# Fitting a nanobody to the helix and loop of a DUF3253 domain

The site on this DUF3253 domain-containing protein from Azohydromonas mixes charge with shallow hydrophobic surface. A helix presents arginines and acidic residues among small nonpolar side chains, and beside it runs a loop containing proline and tryptophan. A binder has to cover the nonpolar patches without stranding the charges.

Target sequence: MTPDPPPADDVACAIERALLDLLAARDASASVCPSEVARQLWPAAWREHLSDVRAVARVLAVQGRVTVTQRGRVLDPQAPWRGALRLALGGRDNRVA

Starting nanobody: QVQLQESGGGLVQPGGSLRLSCAASGRTFSIYAMSWFRQAPGKEREFVAVAFWSGGRTFYADSVQGRFTVSRDDAKNTVYLQMNSLKPEDTAVYYCAIDDLDPSGGSVIYWGQGTQVTVSA

Predicted starting complex, target first:
Amino acid sequence: MTPDPPPADDVACAIERALLDLLAARDASASVCPSEVARQLWPAAWREHLSDVRAVARVLAVQGRVTVTQRGRVLDPQAPWRGALRLALGGRDNRVA
Amino acid sequence: QVQLQESGGGLVQPGGSLRLSCAASGRTFSIYAMSWFRQAPGKEREFVAVAFWSGGRTFYADSVQGRFTVSRDDAKNTVYLQMNSLKPEDTAVYYCAIDDLDPSGGSVIYWGQGTQVTVSA
Repeated sequence: MTPDPPPADDVACAIERALLDLLAARDASASVCPSEVARQLWPAAWREHLSDVRAVARVLAVQGRVTVTQRGRVLDPQAPWRGALRLALGGRDNRVA
Repeated sequence: QVQLQESGGGLVQPGGSLRLSCAASGRTFSIYAMSWFRQAPGKEREFVAVAFWSGGRTFYADSVQGRFTVSRDDAKNTVYLQMNSLKPEDTAVYYCAIDDLDPSGGSVIYWGQGTQVTVSA
């Protein structure tokens, strides 16, 4: 018996799935912004969900599954963030010389 | 305008417990992830826990997993941090935070003033 999918109103789970699917569909160097994820899930209400999208991005970044960047710089997943972010697949060598 | 006020900090022995509260005022907060950060002396502010807007999901930094529990009461616009099994390394000022949109469409983080937690033998 396969596991049941998460409930439809589990927002954090829906965001994680949508983000990882968007990133998996793109080049390894591609990134998305949080608004792309929110607009896919809530086209008419996406601004209301940006806080949760950023929180999920932090969870995934702590786990090493996503890299968060800003103006070309990799952000520490434990640090506070402000301003516009880019999200990319983790794994990971976003070191910039 | 958003205002956040933490309370519940204090001095406690190792192994003890504290419960922090963060009361939020201003616009509706039921659509925001609400987070706790902390800053130990001489260190950068660091993530502790988040309570997501819906679904009851929470996430914790590895250093507090299993010892701290975040919860929220959206009717009271309040988030809580229950801290059990406290250790000296948990000593810090604890801040609640929300991430909001400024008028220009960028992100802004609102911080509380912080509440001191001191864990000493």

Numbering is sequential along each chain, with no antibody scheme applied. All structures and changes in binding described here are computed, not measured.

At the start, the nanobody's CDR1 and CDR2 lie against the target's helical face, its framework meets target Arg58, Gln78 and Pro80, and CDR3 reaches both helix and loop. Each variant is compared with the current lead, initially this design.

## 1. F59L

Binder Phe59, in CDR2, rests on target Val59 and Val62. With leucine there, predicted affinity is much lower. No reliable pose emerges, but the broad ring probably covers these valines in a way leucine cannot. The starting design remains the current lead.

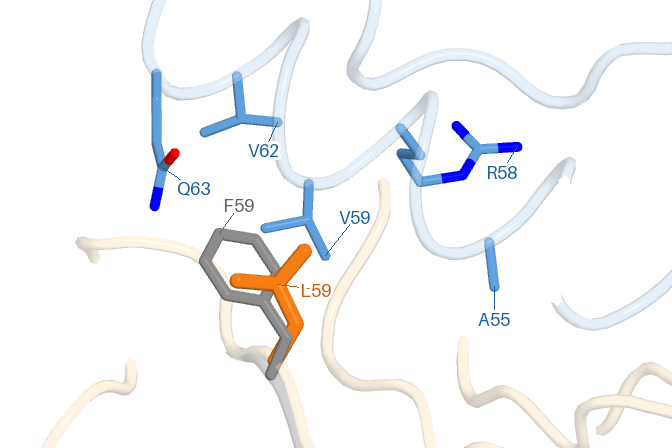
F59L overlaid on the earlier pose near target Val59 and Val62, with the old side chain gray, the new one orange and target residues blue. Dashes in these pictures mark polar contacts in a single prediction; some don't hold up in repeat predictions, and the text doesn't count them.

## 2. I31T and F52L

Binder Ile31, in CDR1, touches target Glu48, while Phe52, in CDR2, spans target Ala12, Asp52, Ala55 and Val56. Predicted affinity is much higher for the pair, and this variant becomes the current lead.

Thr31 still meets Glu48, and Leu52 keeps only Asp52. Binder Ala33 loses its backbone hydrogen bond to Asp52 but settles against target Ser51, and binder Val50 reaches target Ala55. Removing the ring may let the surfaces approach more closely, and threonine may suit an acidic neighbor, but the contributions cannot be separated.

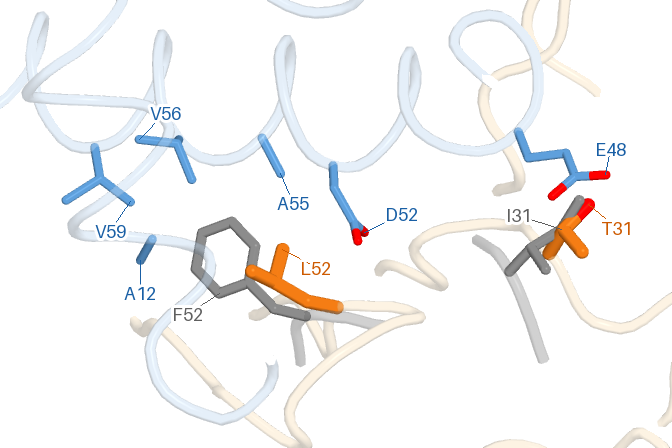
I31T and F52L with target Ala12, Glu48, Asp52, Ala55 and Val56.

## 3. A33K and W53Y

Binder Ala33, in CDR1, sits against target Ser51 and hydrogen-bonds to it through the backbone. Trp53, in CDR2, lies on target Glu48 and His49, its backbone bonded to target Asp52. Together the mutations give much lower predicted affinity and are dropped. The complex cannot be modelled confidently. Lysine may be too long for so close an approach, though the tyrosine could also contribute.

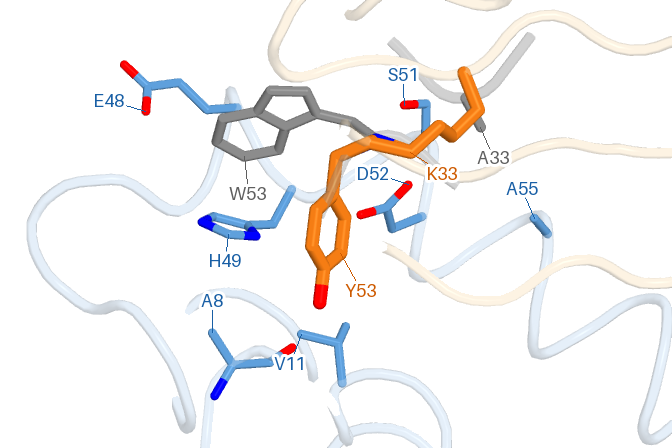
A33K and W53Y overlaid on the earlier pose near target Glu48, His49, Ser51 and Asp52.

## 4. G106W

Binder Gly106, in CDR3, only grazes target Gly83 and Ala84. Predicted affinity is lower with tryptophan, so glycine stays.

The indole reaches Ala84, but neighboring binder Ser107 gives up its contacts with target Trp81 and Arg82 while gaining a hydrogen bond to the Gly83 backbone. The salt bridge from binder Arg57 to target Asp10 also goes. The added bulk seems to shift CDR3 into a poorer fit.

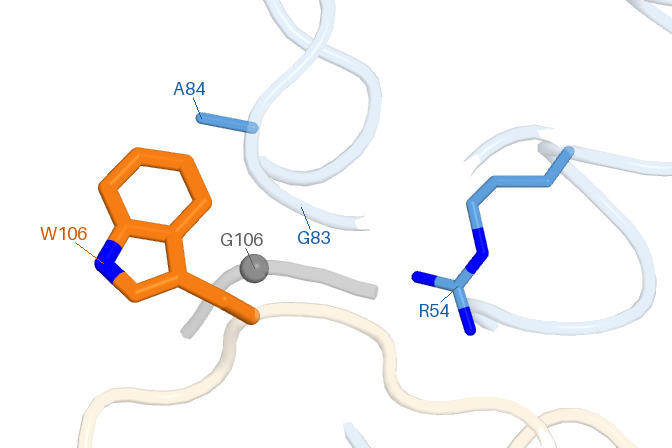
G106W beside target Arg54, Gly83 and Ala84.

## 5. A33L

Binder Ala33, pressed against target Ser51, now changes alone, to leucine. The result is a much lower predicted affinity, and alanine is kept. Leu33 touches target Ala55 as well as Ser51, so the contacts alone do not explain the loss. Most likely the larger side chain crowds the helix.

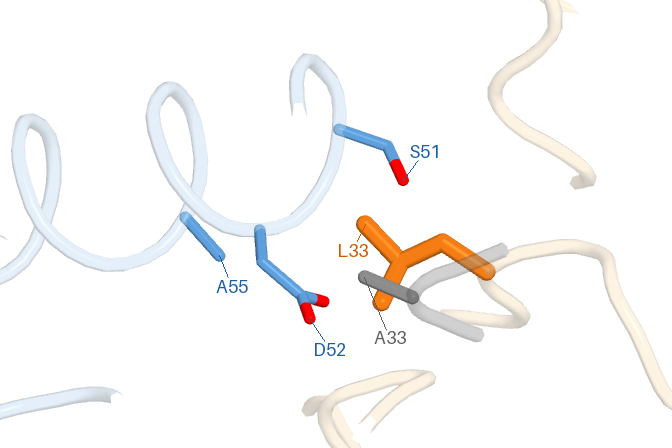
A33L facing target Ser51, Asp52 and Ala55.

## 6. A33F

Phenylalanine replaces the same binder alanine opposite target Ser51. Predicted affinity is again much lower, and the current lead stands. There is no trustworthy pose to inspect, but every enlargement tried here has accompanied a large loss, suggesting room for little more than a methyl group.

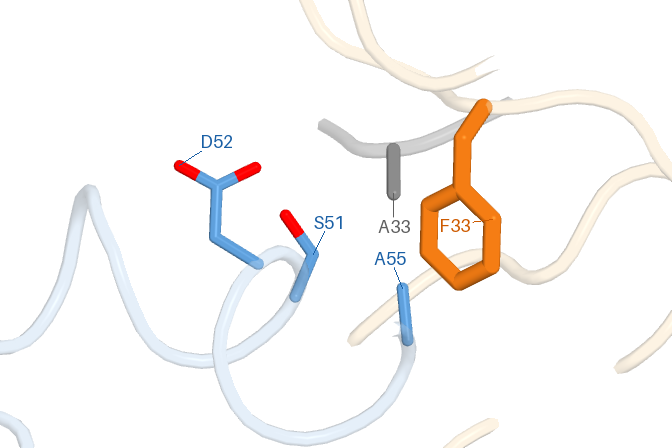
A33F with target Ser51, Asp52 and Ala55.

## 7. V50W

Binder Val50, in CDR2, contacts target Ala55. Tryptophan makes predicted affinity much lower and is not retained. The binding mode becomes uncertain, plausibly because an indole cannot fit where a valine already reaches the helix.

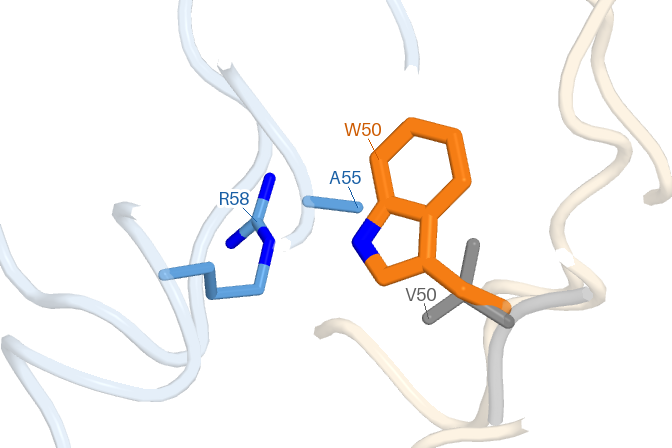
V50W near target Ala55 and Arg58.

## 8. V50I

Isoleucine adds a single carbon to binder Val50, opposite target Ala55. Predicted affinity is lower, so valine remains.

Ile50 still touches Ala55, and CDR2 gains contacts with target Val11, Ala12 and Val56. However, binder Ser107 and Ile109 lose target Arg82, and Ser107 loses its bond to the target Trp81 backbone. Even slight extra bulk may tip the nanobody away from the target loop.

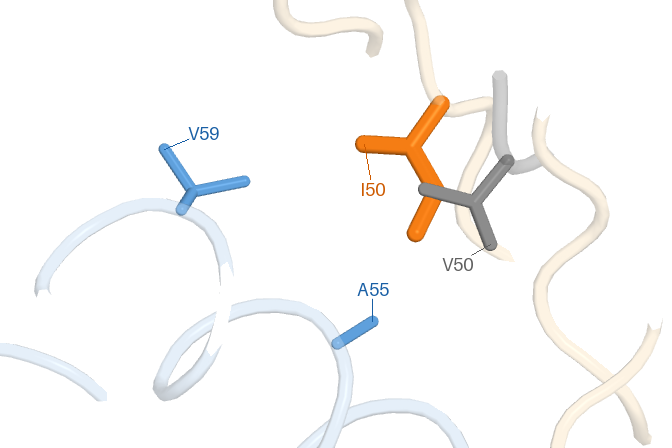
V50I near target Ala55 and Val59.

## 9. S54Y

Binder Ser54, in CDR2, hydrogen-bonds to target Asp52 through both side chain and backbone. Tyrosine leaves predicted affinity essentially unchanged and is not carried forward.

The ring touches target Ala8, Val11, Trp42 and His49, and its hydroxyl bonds to the target Pro6 backbone. The side-chain bond to Asp52 disappears, as do the salt bridge to target Asp10 and some CDR3 contacts with the target loop. Gains and losses apparently cancel.

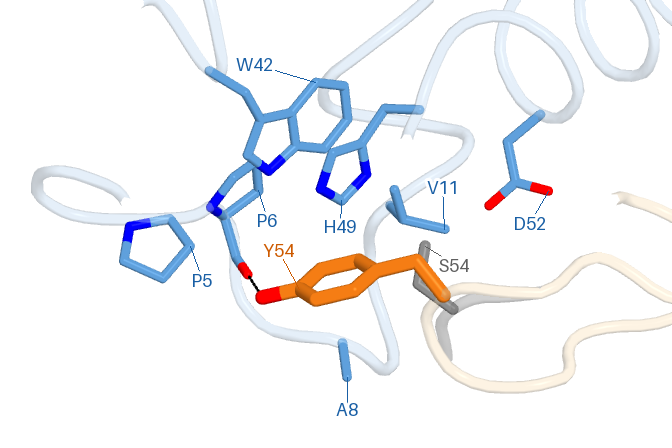
S54Y among target Pro6, Ala8, Val11, Trp42, His49 and Asp52.

## 10. R57A

Binder Arg57, in CDR2, forms the salt bridge with target Asp10. Predicted affinity is about the same with alanine, and the current lead keeps its arginine. Ala57 merely brushes target Ala12, and the ion pair is gone. It was probably worth little, as is common when water competes for exposed charges.

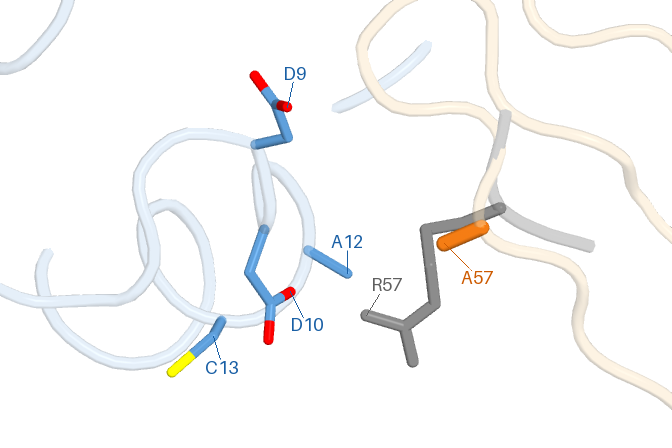
R57A near target Asp9, Asp10, Ala12 and Cys13.

## 11. L52I

Binder Leu52, which lies against target Asp52, becomes its isomer isoleucine. There is no appreciable change in predicted affinity, so leucine stays. Ile52 keeps Asp52 and adds target Ala12, while binder Ile109 slips off target Trp81. At this size, branching seems to matter little.

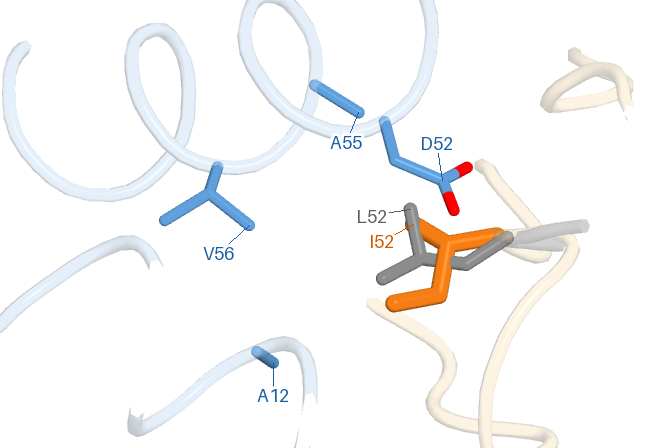
L52I with target Ala12, Asp52, Ala55 and Val56.

## 12. L52Y

Tyrosine puts a ring back in place of binder Leu52, next to target Asp52. This time predicted affinity is much lower, and the variant is set aside.

Tyr52 touches target Ala12, Asp52, Ala55 and Val56, just as the original phenylalanine did. Meanwhile binder Val50 loses target Ala55, and the bonds to target Asp10 and Trp81 break. An aromatic ring here may prop the interface open, which would also fit the earlier gain accompanying F52L.

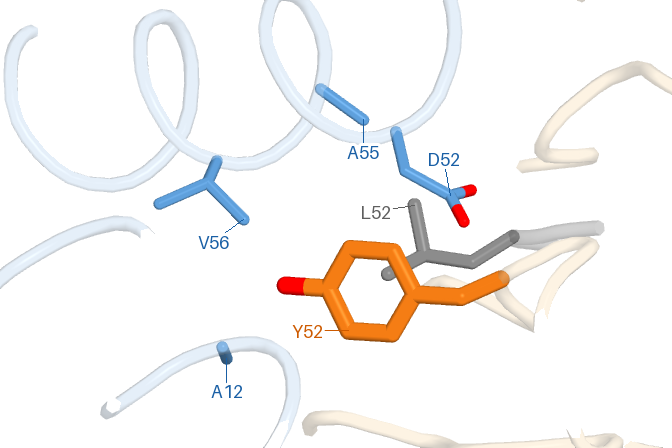
L52Y with target Ala12, Asp52, Ala55 and Val56.

## 13. D99G and L101M

In CDR3, binder Asp99 forms a salt bridge with target Arg54, and Leu101 leans on target Arg47 and Leu50. The double mutant has much lower predicted affinity and goes no further. It yields no dependable pose. Losing the charge partner for Arg54 is a plausible cause, but a looser backbone or the methionine could share responsibility.

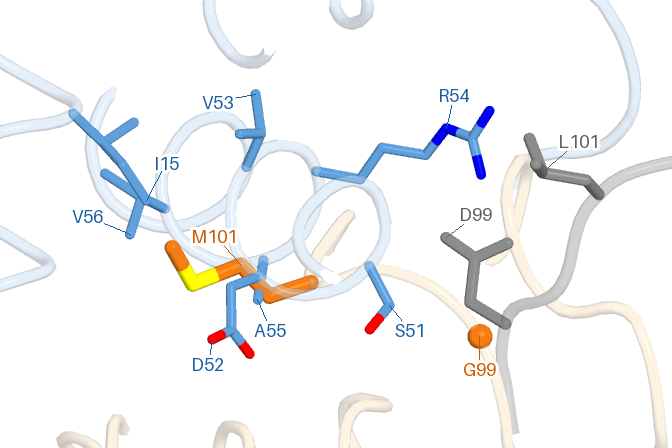
D99G and L101M overlaid on the earlier pose near target Ser51, Asp52, Arg54 and Ala55.

## 14. L101V

Binder Leu101, against target Arg47 and Leu50, is shortened to valine. Predicted affinity is higher, making this the current lead.

Val101 keeps Leu50 and releases Arg47, which now hydrogen-bonds to the backbone of binder Asp102. Binder Asp99 also gains contact with target Ser51. The shorter side chain probably preserves the hydrophobic contact while letting the arginine reach a polar partner.

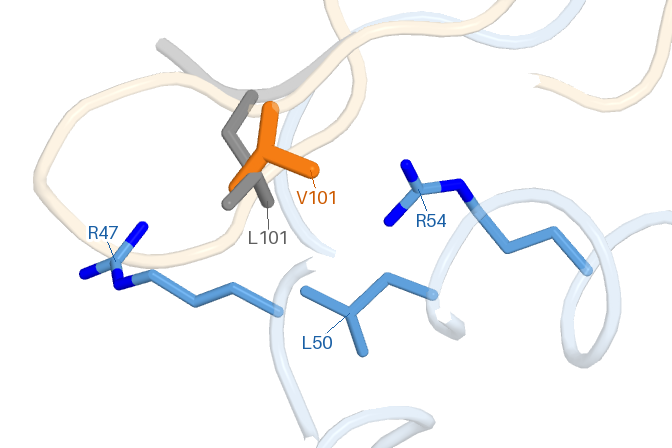
L101V near target Arg47, Leu50 and Arg54.

## 15. T31N

In the current lead, binder Thr31 only skims target Glu48 and Ser51. With asparagine, predicted affinity holds about level, and threonine is retained. Asn31 is equally detached, suggesting that either small polar residue serves at this edge.

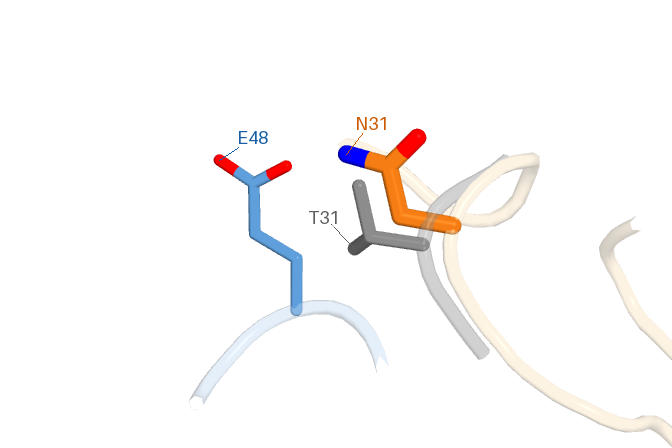
T31N beside target Glu48.

## 16. D99P and I109N

Binder Asp99 touches target Ser51 and pairs with target Arg54, while Ile109, also in CDR3, covers target Pro80 and Arg82. Predicted affinity is much lower after these mutations, and neither is kept.

Both new residues make only glancing contact. The salt bridge is lost, along with backbone hydrogen bonds from binder Asp100 to Arg54 and from binder Asp102 and Pro103 to target Arg47. Proline may distort CDR3, and asparagine offers the target loop little nonpolar surface, so either could be responsible.

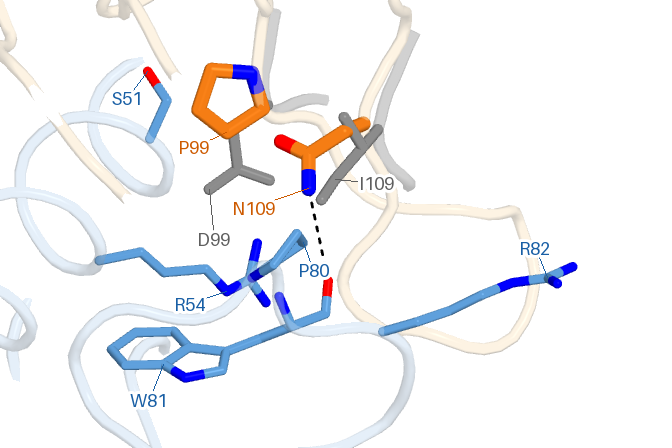
D99P and I109N with target Ser51, Arg54, Pro80, Trp81 and Arg82.

## 17. W53G

Binder Trp53 lies across target Glu48 and His49, with its backbone bonded to target Asp52. Removing the side chain gives higher predicted affinity, and this variant becomes the current lead.

Gly53 keeps the backbone bond, but the ring contacts vanish, as does the side-chain hydrogen bond from binder Ser54 to Asp52. These losses do not explain the gain. Perhaps the indole was poorly suited to its polar neighbors, or glycine relaxes the CDR2 turn.

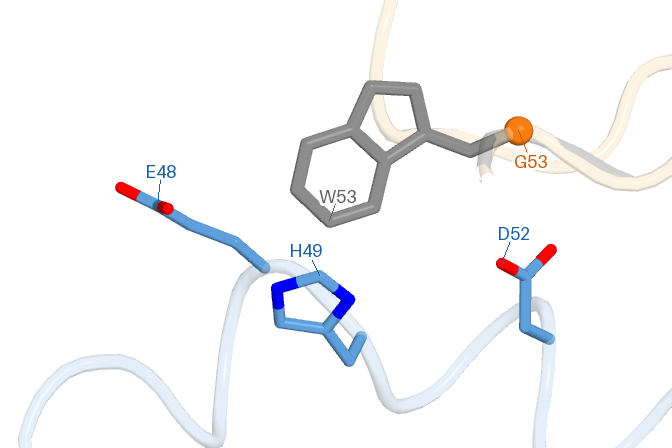
W53G near target Glu48, His49 and Asp52.

## The resulting design

The best design overall carries I31T, F52L, W53G and L101V. Its modelled interface is confident, and its predicted affinity is much higher than at the start.

Final nanobody: QVQLQESGGGLVQPGGSLRLSCAASGRTFSTYAMSWFRQAPGKEREFVAVALGSGGRTFYADSVQGRFTVSRDDAKNTVYLQMNSLKPEDTAVYYCAIDDVDPSGGSVIYWGQGTQVTVSA

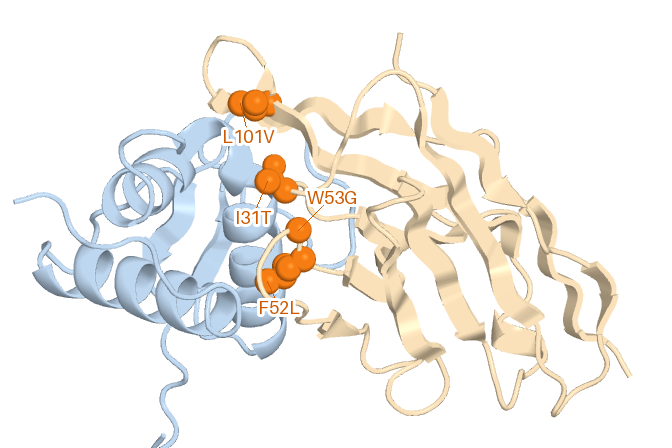
The final complex, with the target pale blue, the binder pale orange and side chains that differ from the start as orange spheres.

## What this target wants from a binder

The predictions favor compact side chains against the helix: alanine at binder position 33, valine at 50 and 101, leucine or isoleucine at 52, and glycine at 53. Binder Phe59 is the exception, where the ring over target Val59 does much better than leucine.

The favored design meets the target's charges largely with backbone, using CDR2 for target Asp52 and CDR3 for target Arg47 and Arg54. Binder Asp99, paired with Arg54, and Ile109, on target Pro80, look worth keeping, although neither was changed alone. Framework residues Phe37, Arg45, Phe47 and Trp111 cover target Arg58, Gln78 and Pro80, but were never varied.

Binder positions 31, 54 and 57 tolerate the single substitutions tried. The things to avoid are added bulk at 33, 50 and 106 and an aromatic ring at 52. On this surface, a side chain that touches more of the target often comes with lower predicted affinity.